# Reshaping an Antibody Fv Against Proteasome Assembly Chaperone 3

The target is Proteasome assembly chaperone 3 from the Asgard group, possibly one domain of it.

Target sequence: MEEPTLNTSLEVDGQKYHITAVFLENAVSIFIYDETPRLGTLAISVPGTDIMQASTLYVTGSSDAHFVRMLGERFATRIRKLVLLSISLKEISNELVMKIMQKTEQLLFEEKNEK

Starting antibody, heavy chain (HC, shown as VH) then light chain (LC, shown as VL), each numbered sequentially: VH: EVQLLESGGGLVQPGGSLRLSCAASGFTLSDYWMSWVRQAPGKGLELVSDILTYGSSSATYYSDSVKDRFTISRDDSKNTLYLQMNSLRAEDTAVYYCTVELGIAFAYWGQGTLVTVSS VL: DIQLTQSPSSLSASVGDRVTITCRASQSLKRFGNPFFHWYQQKPGKAPKLLIYRASNLQSGVPSRFSGSGSGTDFTLTISSLQPEDFATYYCQHTLIAPYTFGGGTKVEIK

Modelled complex:
Amino acid sequence: MEEPTLNTSLEVDGQKYHITAVFLENAVSIFIYDETPRLGTLAISVPGTDIMQASTLYVTGSSDAHFVRMLGERFATRIRKLVLLSISLKEISNELVMKIMQKTEQLLFEEKNEK
Amino acid sequence: EVQLLESGGGLVQPGGSLRLSCAASGFTLSDYWMSWVRQAPGKGLELVSDILTYGSSSATYYSDSVKDRFTISRDDSKNTLYLQMNSLRAEDTAVYYCTVELGIAFAYWGQGTLVTVSS
Amino acid sequence: DIQLTQSPSSLSASVGDRVTITCRASQSLKRFGNPFFHWYQQKPGKAPKLLIYRASNLQSGVPSRFSGSGSGTDFTLTISSLQPEDFATYYCQHTLIAPYTFGGGTKVEIK
Repeated sequence: MEEPTLNTSLEVDGQKYHITAVFLENAVSIFIYDETPRLGTLAISVPGTDIMQASTLYVTGSSDAHFVRMLGERFATRIRKLVLLSISLKEISNELVMKIMQKTEQLLFEEKNEK
Repeated sequence: EVQLLESGGGLVQPGGSLRLSCAASGFTLSDYWMSWVRQAPGKGLELVSDILTYGSSSATYYSDSVKDRFTISRDDSKNTLYLQMNSLRAEDTAVYYCTVELGIAFAYWGQGTLVTVSS
Repeated sequence: DIQLTQSPSSLSASVGDRVTITCRASQSLKRFGNPFFHWYQQKPGKAPKLLIYRASNLQSGVPSRFSGSGSGTDFTLTISSLQPEDFATYYCQHTLIAPYTFGGGTKVEIK
């Protein structure tokens, strides 16, 4: 049986970023943070279908809310599960955020998640 | 109806600059992953740049061949995606398409705009 | 990066022929029951057009003579009875882990 908790990190310009995913049968919790583990902007999203977009059941009202909602819905649709996504980042570089997103998808799509 | 209309292509000398535009209708740019994809004459499709928009900000990606020379951006008030291309080289000669990911596939493509970089 | 290898690179066929094109991925594209693999058609001077998404689902407006199969590393596009408007170049693509890459293309030409 696979471990339900997966962790990865990346370092950019001396700053370390961490990603933790907790896999449940019907959901995944994803925590993304810089050096200090903390709860950030939170979204709870359900997957869409081929013709209907995913939806967000709950999101905290912060400046990052649209981004966290968009990512939560993207991840939910791609993994076909409910996603709880928490993002706490101080960095706002567009390329850095993309690298963190890509690293998150690499973690979620490790070959051990084939079915 | 979803439509994507590219513009801004043309003939430019090496080292020059161009800005490509992709006007979107039938959807709001800030909700979707969008890409610039190029095709050199007689060649296949090559990813150039991606953008995922959120609020007033974006997450962006660039292929190694264009990194530090090209900048992807958007204007929400015009529902328009841009590609600023600087320090152009002959190998950048291609038709440039904008496209949008719906679900997990790129369902809609613009007509393309030709960029020719030559002396 | 995930590599996609299409074969053949070109083929000649007549109207009414059954045509089969293959694409092989360097790793499985299936995650959580979902193949992250798509087919596109491109006619000369035109933009690519999504033909089949998630390996086997026809995009709206695509004729039923097109079909796709495969789920892991080996994918097939079939045209059951080739029509004059089907002479085009076909590209496979994956959208599993960025960068999302395309196969080299298969040109289908009139015999």

Every structure and outcome described here is computed by a structural model, not measured; the effects are likely, but unverified.

## Step 1: LC Phe32Val

Swapping Phe32 in CDR-L1 for valine is predicted to impair binding, so the reference remains the starting design. Phe32 rests against target Phe23, Ile79, Lys81, Phe109 and Asn113, and its backbone hydrogen-bonds with the backbone of Asn113. Val32 keeps only the contact with Ile79. New contacts from LC Arg54 to target Arg80 and LC Tyr100 to target Arg78 do not make up the difference. The likely reason is size: valine is too small to cover what the aromatic ring covers.

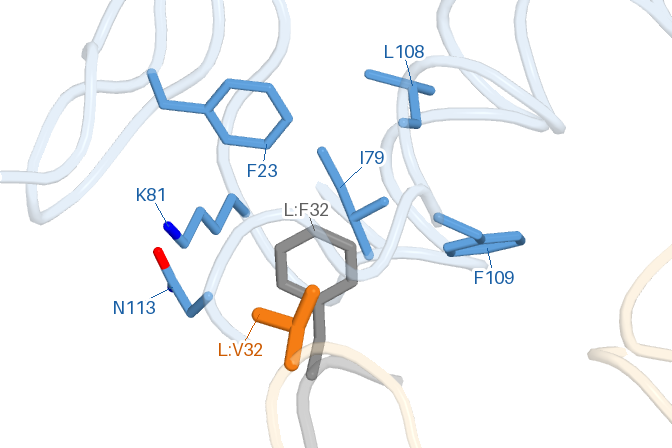
LC Phe32Val, with the old side chain in gray, the new one in orange and target residues Phe23, Ile79, Lys81, Leu108, Phe109 and Asn113 in blue. These views use one predicted model apiece and draw its polar contacts as dashes; the discussion ignores those that don't recur across predictions.

## Step 2: LC Ala98Lys

This change in CDR-L3 is computed to be neutral, and the reference stays put. Ala98 makes only marginal contact with target Gln102, and Lys98 finds no lasting partner on the target. Elsewhere, HC Ser57 gains a contact with target Phe67, while HC Tyr32 loses its hydrogen bond to target Gln53. A position that contributes so little probably has little to lose, though the long lysine also gains nothing.

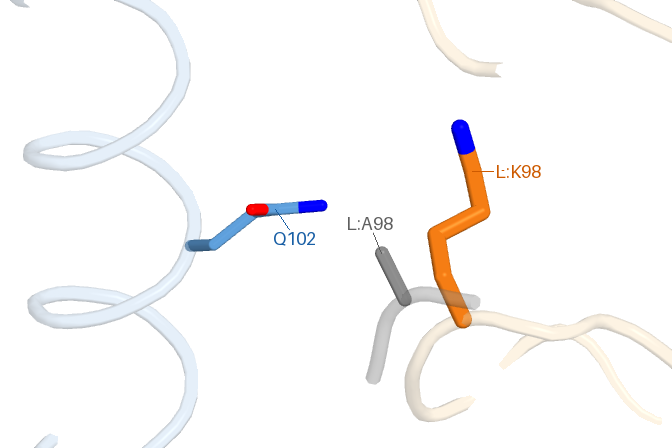
LC Ala98Lys beside target Gln102.

## Step 3: HC Leu52Phe

In CDR-H2, phenylalanine at position 52 is predicted to bind about as well as leucine, so Leu52 is kept. Leu52 touches target Met70 alone. Phe52 reaches Phe67, Met70, Val97, Met98 and Met101, a much broader greasy surface. LC Ala98 and LC Tyr100 also gain hydrogen bonds to target Glu105, the first through its backbone, while HC Ala59 gives up its contact with Met98. The contacts alone do not explain why this larger footprint brings no predicted benefit.

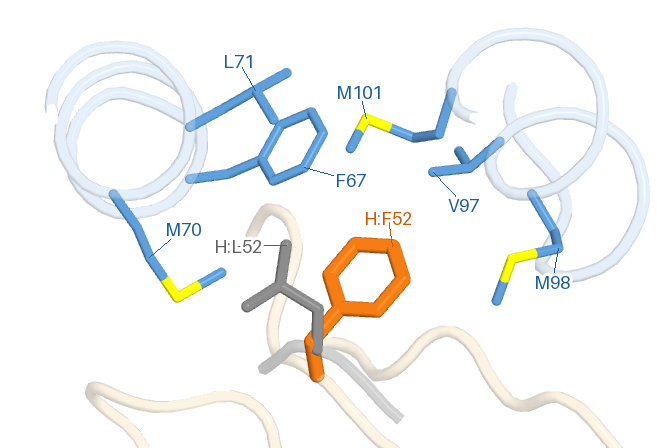
HC Leu52Phe among target Phe67, Met70, Leu71, Val97, Met98 and Met101.

## Step 4: LC Arg31Ile

Replacing Arg31 in CDR-L1 with isoleucine ranks far worse in the predictions, and the change is dropped. The arginine side chain hydrogen-bonds to the backbone of target Phe109 and lies against Phe109, Glu111 and Glu114. For the isoleucine version the model settles on no reliable arrangement, so its contacts cannot be read. A plausible reason is that isoleucine has neither the positive charge nor the hydrogen-bonding ability that suits this acidic patch.

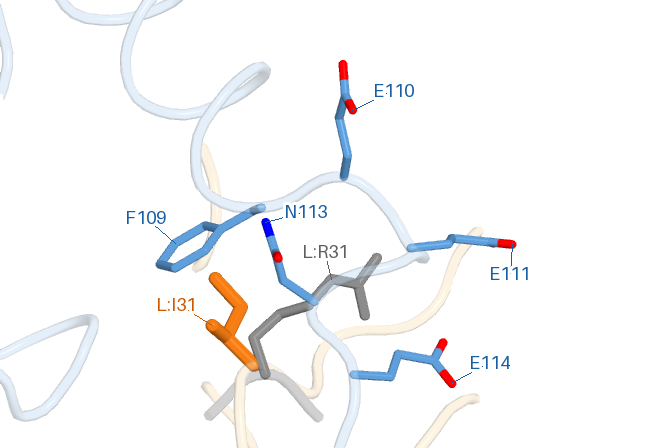
LC Arg31Ile, the variant laid onto the earlier design's pose, with target Phe109, Glu110, Glu111, Asn113 and Glu114.

## Step 5: LC Ile97Tyr

Tyrosine at position 97 of CDR-L3 scores below the reference in the computation, so Ile97 stays. Isoleucine sits against target Gln106 and Phe109. Tyr97 leaves both and leans on Glu110 instead. The larger, more polar side chain seems to trade a greasy contact with Phe109 for a less suitable acidic neighbor.

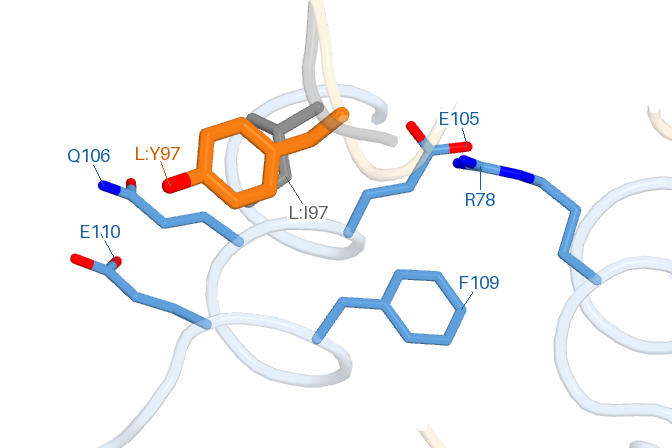
LC Ile97Tyr near target Arg78, Glu105, Gln106, Phe109 and Glu110.

## Step 6: LC Ile97Glu

Glutamate at the same position is computed to be strongly unfavorable, and the reference is unchanged. Ile97 again starts from its contacts with target Gln106 and Phe109. With Glu97, the predicted complex is too uncertain for any contact to be trusted. A negative charge probably fits poorly where isoleucine meets an aromatic ring, with target Glu105 and Glu110 also in the neighborhood.

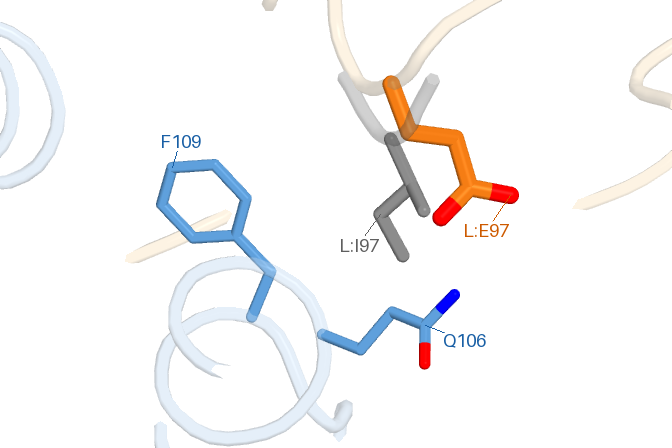
LC Ile97Glu with target Gln106 and Phe109.

## Step 7: LC Ile97Arg

Reversing the charge does not help: Arg97 is predicted to bind worse than Ile97, which is retained. The contacts with target Gln106 and Phe109 disappear, leaving a glancing approach to target Arg78. HC Trp33 also loses its contact with Met98. Arginine's charge is probably a poor substitute for isoleucine's greasy surface, and its one remaining neighbor carries the same positive charge.

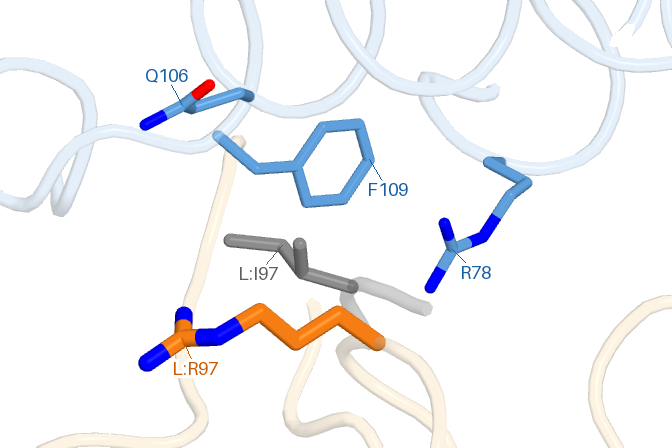
LC Ile97Arg with target Arg78, Gln106 and Phe109.

## Step 8: HC Tyr32Trp

Tryptophan at position 32 of CDR-H1 ranks level with tyrosine in the predictions, and Tyr32 is kept. The tyrosine hydrogen-bonds to target Gln53 and rests against it; Trp32 only grazes that residue. Since the weakened contact comes with no clear predicted cost, the interaction with Gln53 may matter little to the whole.

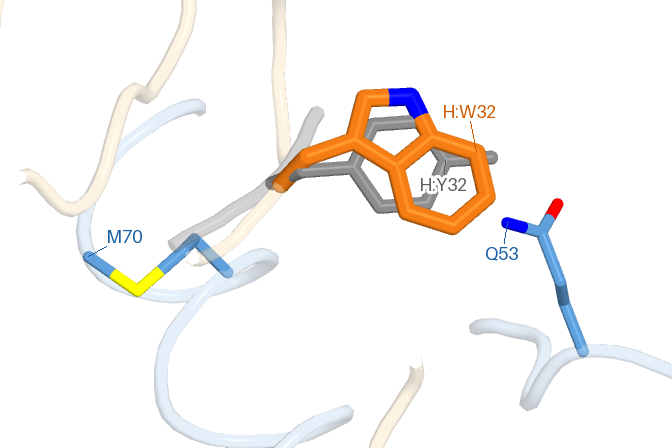
HC Tyr32Trp with target Gln53 and Met70.

## Step 9: LC Ile97Leu

Leucine at position 97 is predicted to improve binding, and the reference now carries Leu97. The contacts with target Gln106 and Phe109 remain, and one with Glu105 is added. Leucine has the same size and greasy character as isoleucine but a different branching, which may let it fill this spot more fully.

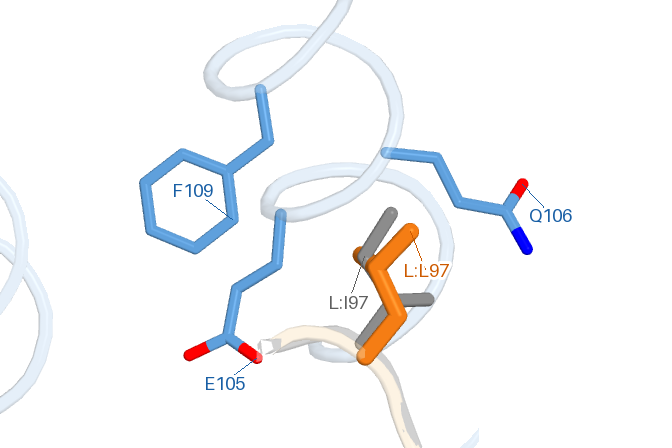
LC Ile97Leu with target Glu105, Gln106 and Phe109.

## Step 10: LC Leu97Asn

Putting asparagine in place of the new leucine is computed to be highly unfavorable, so Leu97 remains. The leucine's contacts with target Glu105, Gln106 and Phe109 have no readable counterpart, because the model gives no dependable placement for the Asn97 version. Asparagine is polar and offers little greasy surface to Phe109, which is the likeliest source of the predicted loss.

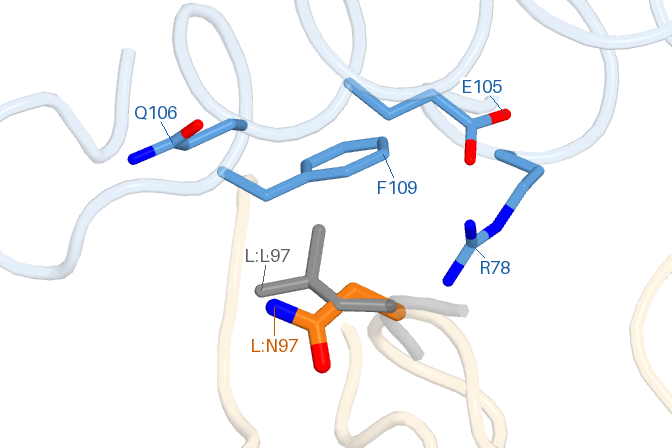
LC Leu97Asn near target Arg78, Glu105, Gln106 and Phe109.

## Step 11: HC Tyr32Phe

Phenylalanine at HC position 32 scores neither clearly above nor clearly below the reference, which keeps Tyr32. Without the tyrosine's hydroxyl, the hydrogen bond to target Gln53 is gone and only a faint contact is left. On the light chain, Arg31 loses a salt bridge with target Glu114, and the backbone of Gly33 switches its hydrogen bond from Arg80 to the backbone of Lys115. As with tryptophan, the prediction suggests that the Gln53 contact is dispensable.

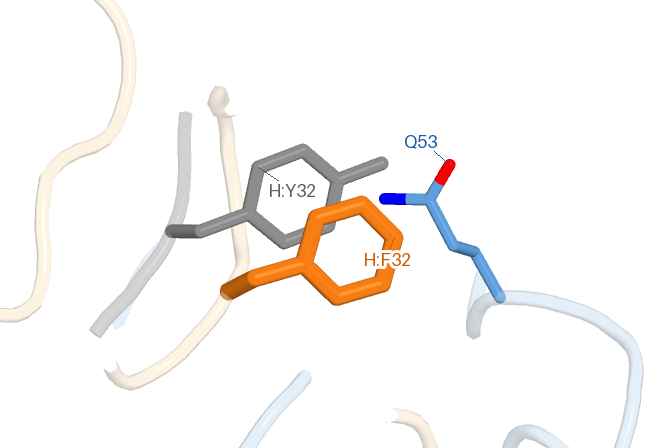
HC Tyr32Phe beside target Gln53.

## Step 12: HC Thr53Ser

This small trim in CDR-H2 ranks better in the predictions, and Ser53 joins Leu97 in the reference. Both threonine and serine only brush target Met70. The visible differences are on the light chain, around target Glu114: Ser28 gains a hydrogen bond to it, Lys30 a contact, and Gly33 a backbone-to-backbone hydrogen bond. Meanwhile, Arg31 gives up its contact and salt bridge with Glu114, and Gly33 its backbone hydrogen bond to Arg80. Nothing at position 53 itself accounts for the gain, so its cause stays open.

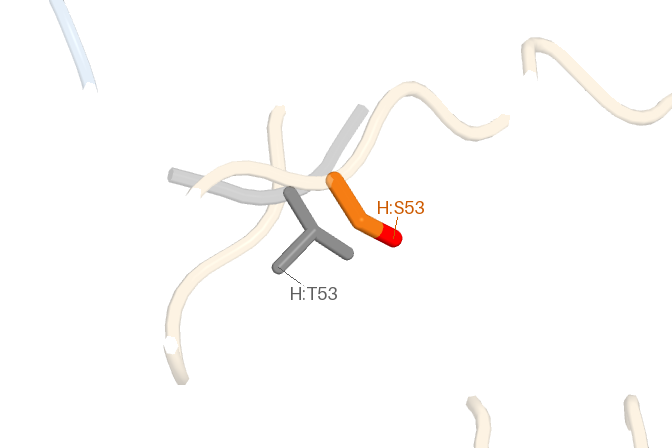
HC Thr53Ser, where no target residue is close enough to be drawn.

## Step 13: LC Leu97Tyr

Tyrosine at LC position 97, now tried in place of leucine, is predicted to bind far worse, and Leu97 is kept. Tyr97 still lies against target Gln106 and Phe109, and even adds a hydrogen bond to the backbone of Phe109, but the contact with Glu105 goes. Nearby, LC Ser28 and Gly33 lose their hydrogen bonds to Glu114, and Arg31 its contact with Glu111. The bulkier ring may disturb its surroundings more than its own new bond repays.

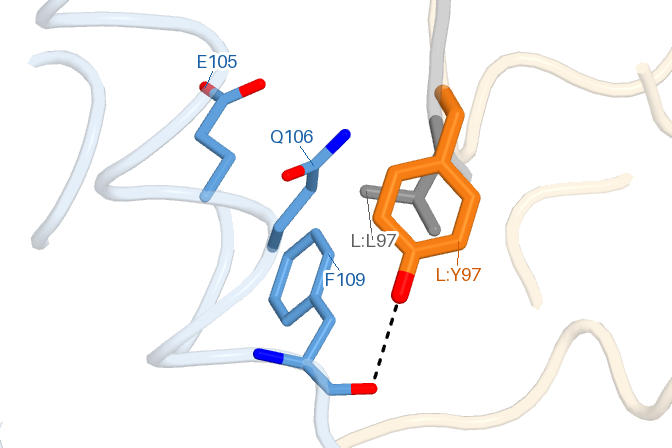
LC Leu97Tyr with target Glu105, Gln106 and Phe109.

## Step 14: LC Tyr100Phe

Removing one hydroxyl from Tyr100 in CDR-L3 is computed to impair binding severely; the reference does not move. Tyr100 hydrogen-bonds to target Arg74 and Arg78, while Phe100 only skims them. HC Trp33, Ser58 and Ala59 also lose contacts with Met98, Asn94 and Val97 respectively, although HC Leu52 gains one with Met101. The simplest inference is that phenylalanine cannot make the hydrogen bonds these two arginines are offered by tyrosine.

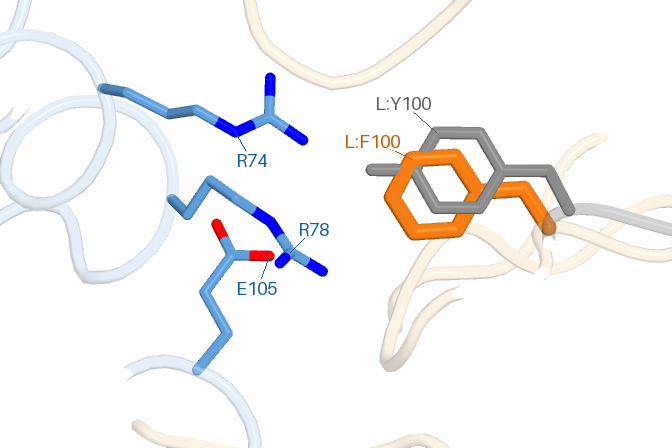
LC Tyr100Phe with target Arg74, Arg78 and Glu105.

## Step 15: LC Phe32Val

The valine change, repeated on the current reference, again ranks worse in the predictions, and Phe32 stays. Here Phe32 touches target Phe23, Ile79, Lys81, Leu108, Phe109 and Asn113. Val32 holds on to Ile79, Lys81 and the backbone hydrogen bond with Asn113, but loses the rest. LC Lys30 and Leu97 also drop contacts with Glu114 and Glu105. Because the backbone bond survives this time, the missing aromatic bulk looks like the more likely problem.

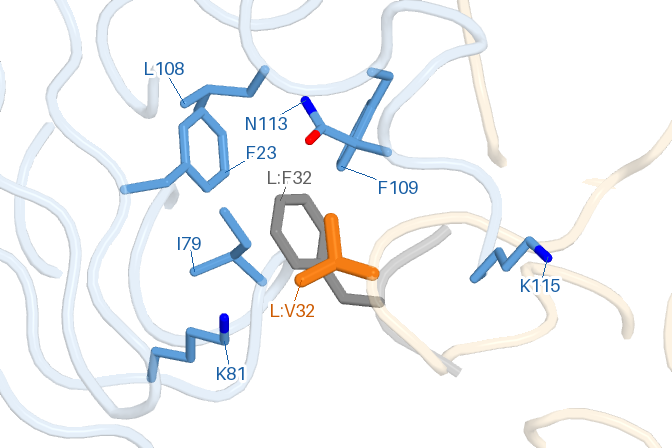
LC Phe32Val with target Phe23, Ile79, Lys81, Leu108, Phe109, Asn113 and Lys115.

## The final design

The best design is the reference reached at step 12. It differs from the start by LC Ile97Leu and HC Thr53Ser, and together they are predicted to bind far better than the starting antibody.

Final sequence: VH: EVQLLESGGGLVQPGGSLRLSCAASGFTLSDYWMSWVRQAPGKGLELVSDILSYGSSSATYYSDSVKDRFTISRDDSKNTLYLQMNSLRAEDTAVYYCTVELGIAFAYWGQGTLVTVSS VL: DIQLTQSPSSLSASVGDRVTITCRASQSLKRFGNPFFHWYQQKPGKAPKLLIYRASNLQSGVPSRFSGSGSGTDFTLTISSLQPEDFATYYCQHTLLAPYTFGGGTKVEIK

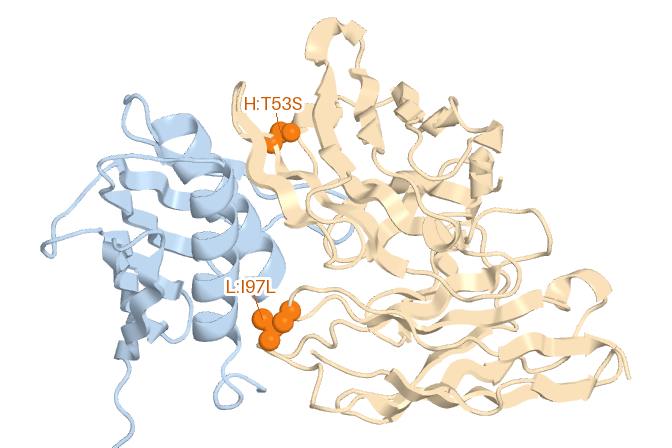
The whole final complex, with the target in pale blue, the binder in pale orange and the side chains that differ from the start as orange spheres.

## What this target wants from a binder

The predictions favor a light chain that grips target Phe109 with greasy side chains and its acidic surroundings with a positive one. LC position 97 wants a mid-sized greasy residue, leucine above isoleucine; tyrosine, arginine, glutamate and asparagine are all predicted to be worse there. LC position 32 favors phenylalanine over the smaller valine, and position 31 favors arginine over isoleucine near Glu111 and Glu114. LC position 100 calls for tyrosine, whose hydroxyl appears to matter beside Arg74 and Arg78.

The heavy chain looks more forgiving where it was tested. Position 32 accepts tyrosine, tryptophan or phenylalanine, and position 52 accepts leucine or phenylalanine, with no clear predicted difference. Serine is favored over threonine at position 53, for reasons the contacts do not show. HC Trp33 against Arg74, Met98 and Met101, and HC Glu101 in its salt bridge with Arg74, also belong to the modelled interface, but neither was varied, so their importance is untested.

What to avoid, on these predictions, is charge or extra polarity at LC 97, lost bulk at LC 32, and the loss of hydrogen-bonding groups at LC 31 and 100. More contacts are not a guarantee either: HC Leu52Phe gains several without any predicted benefit.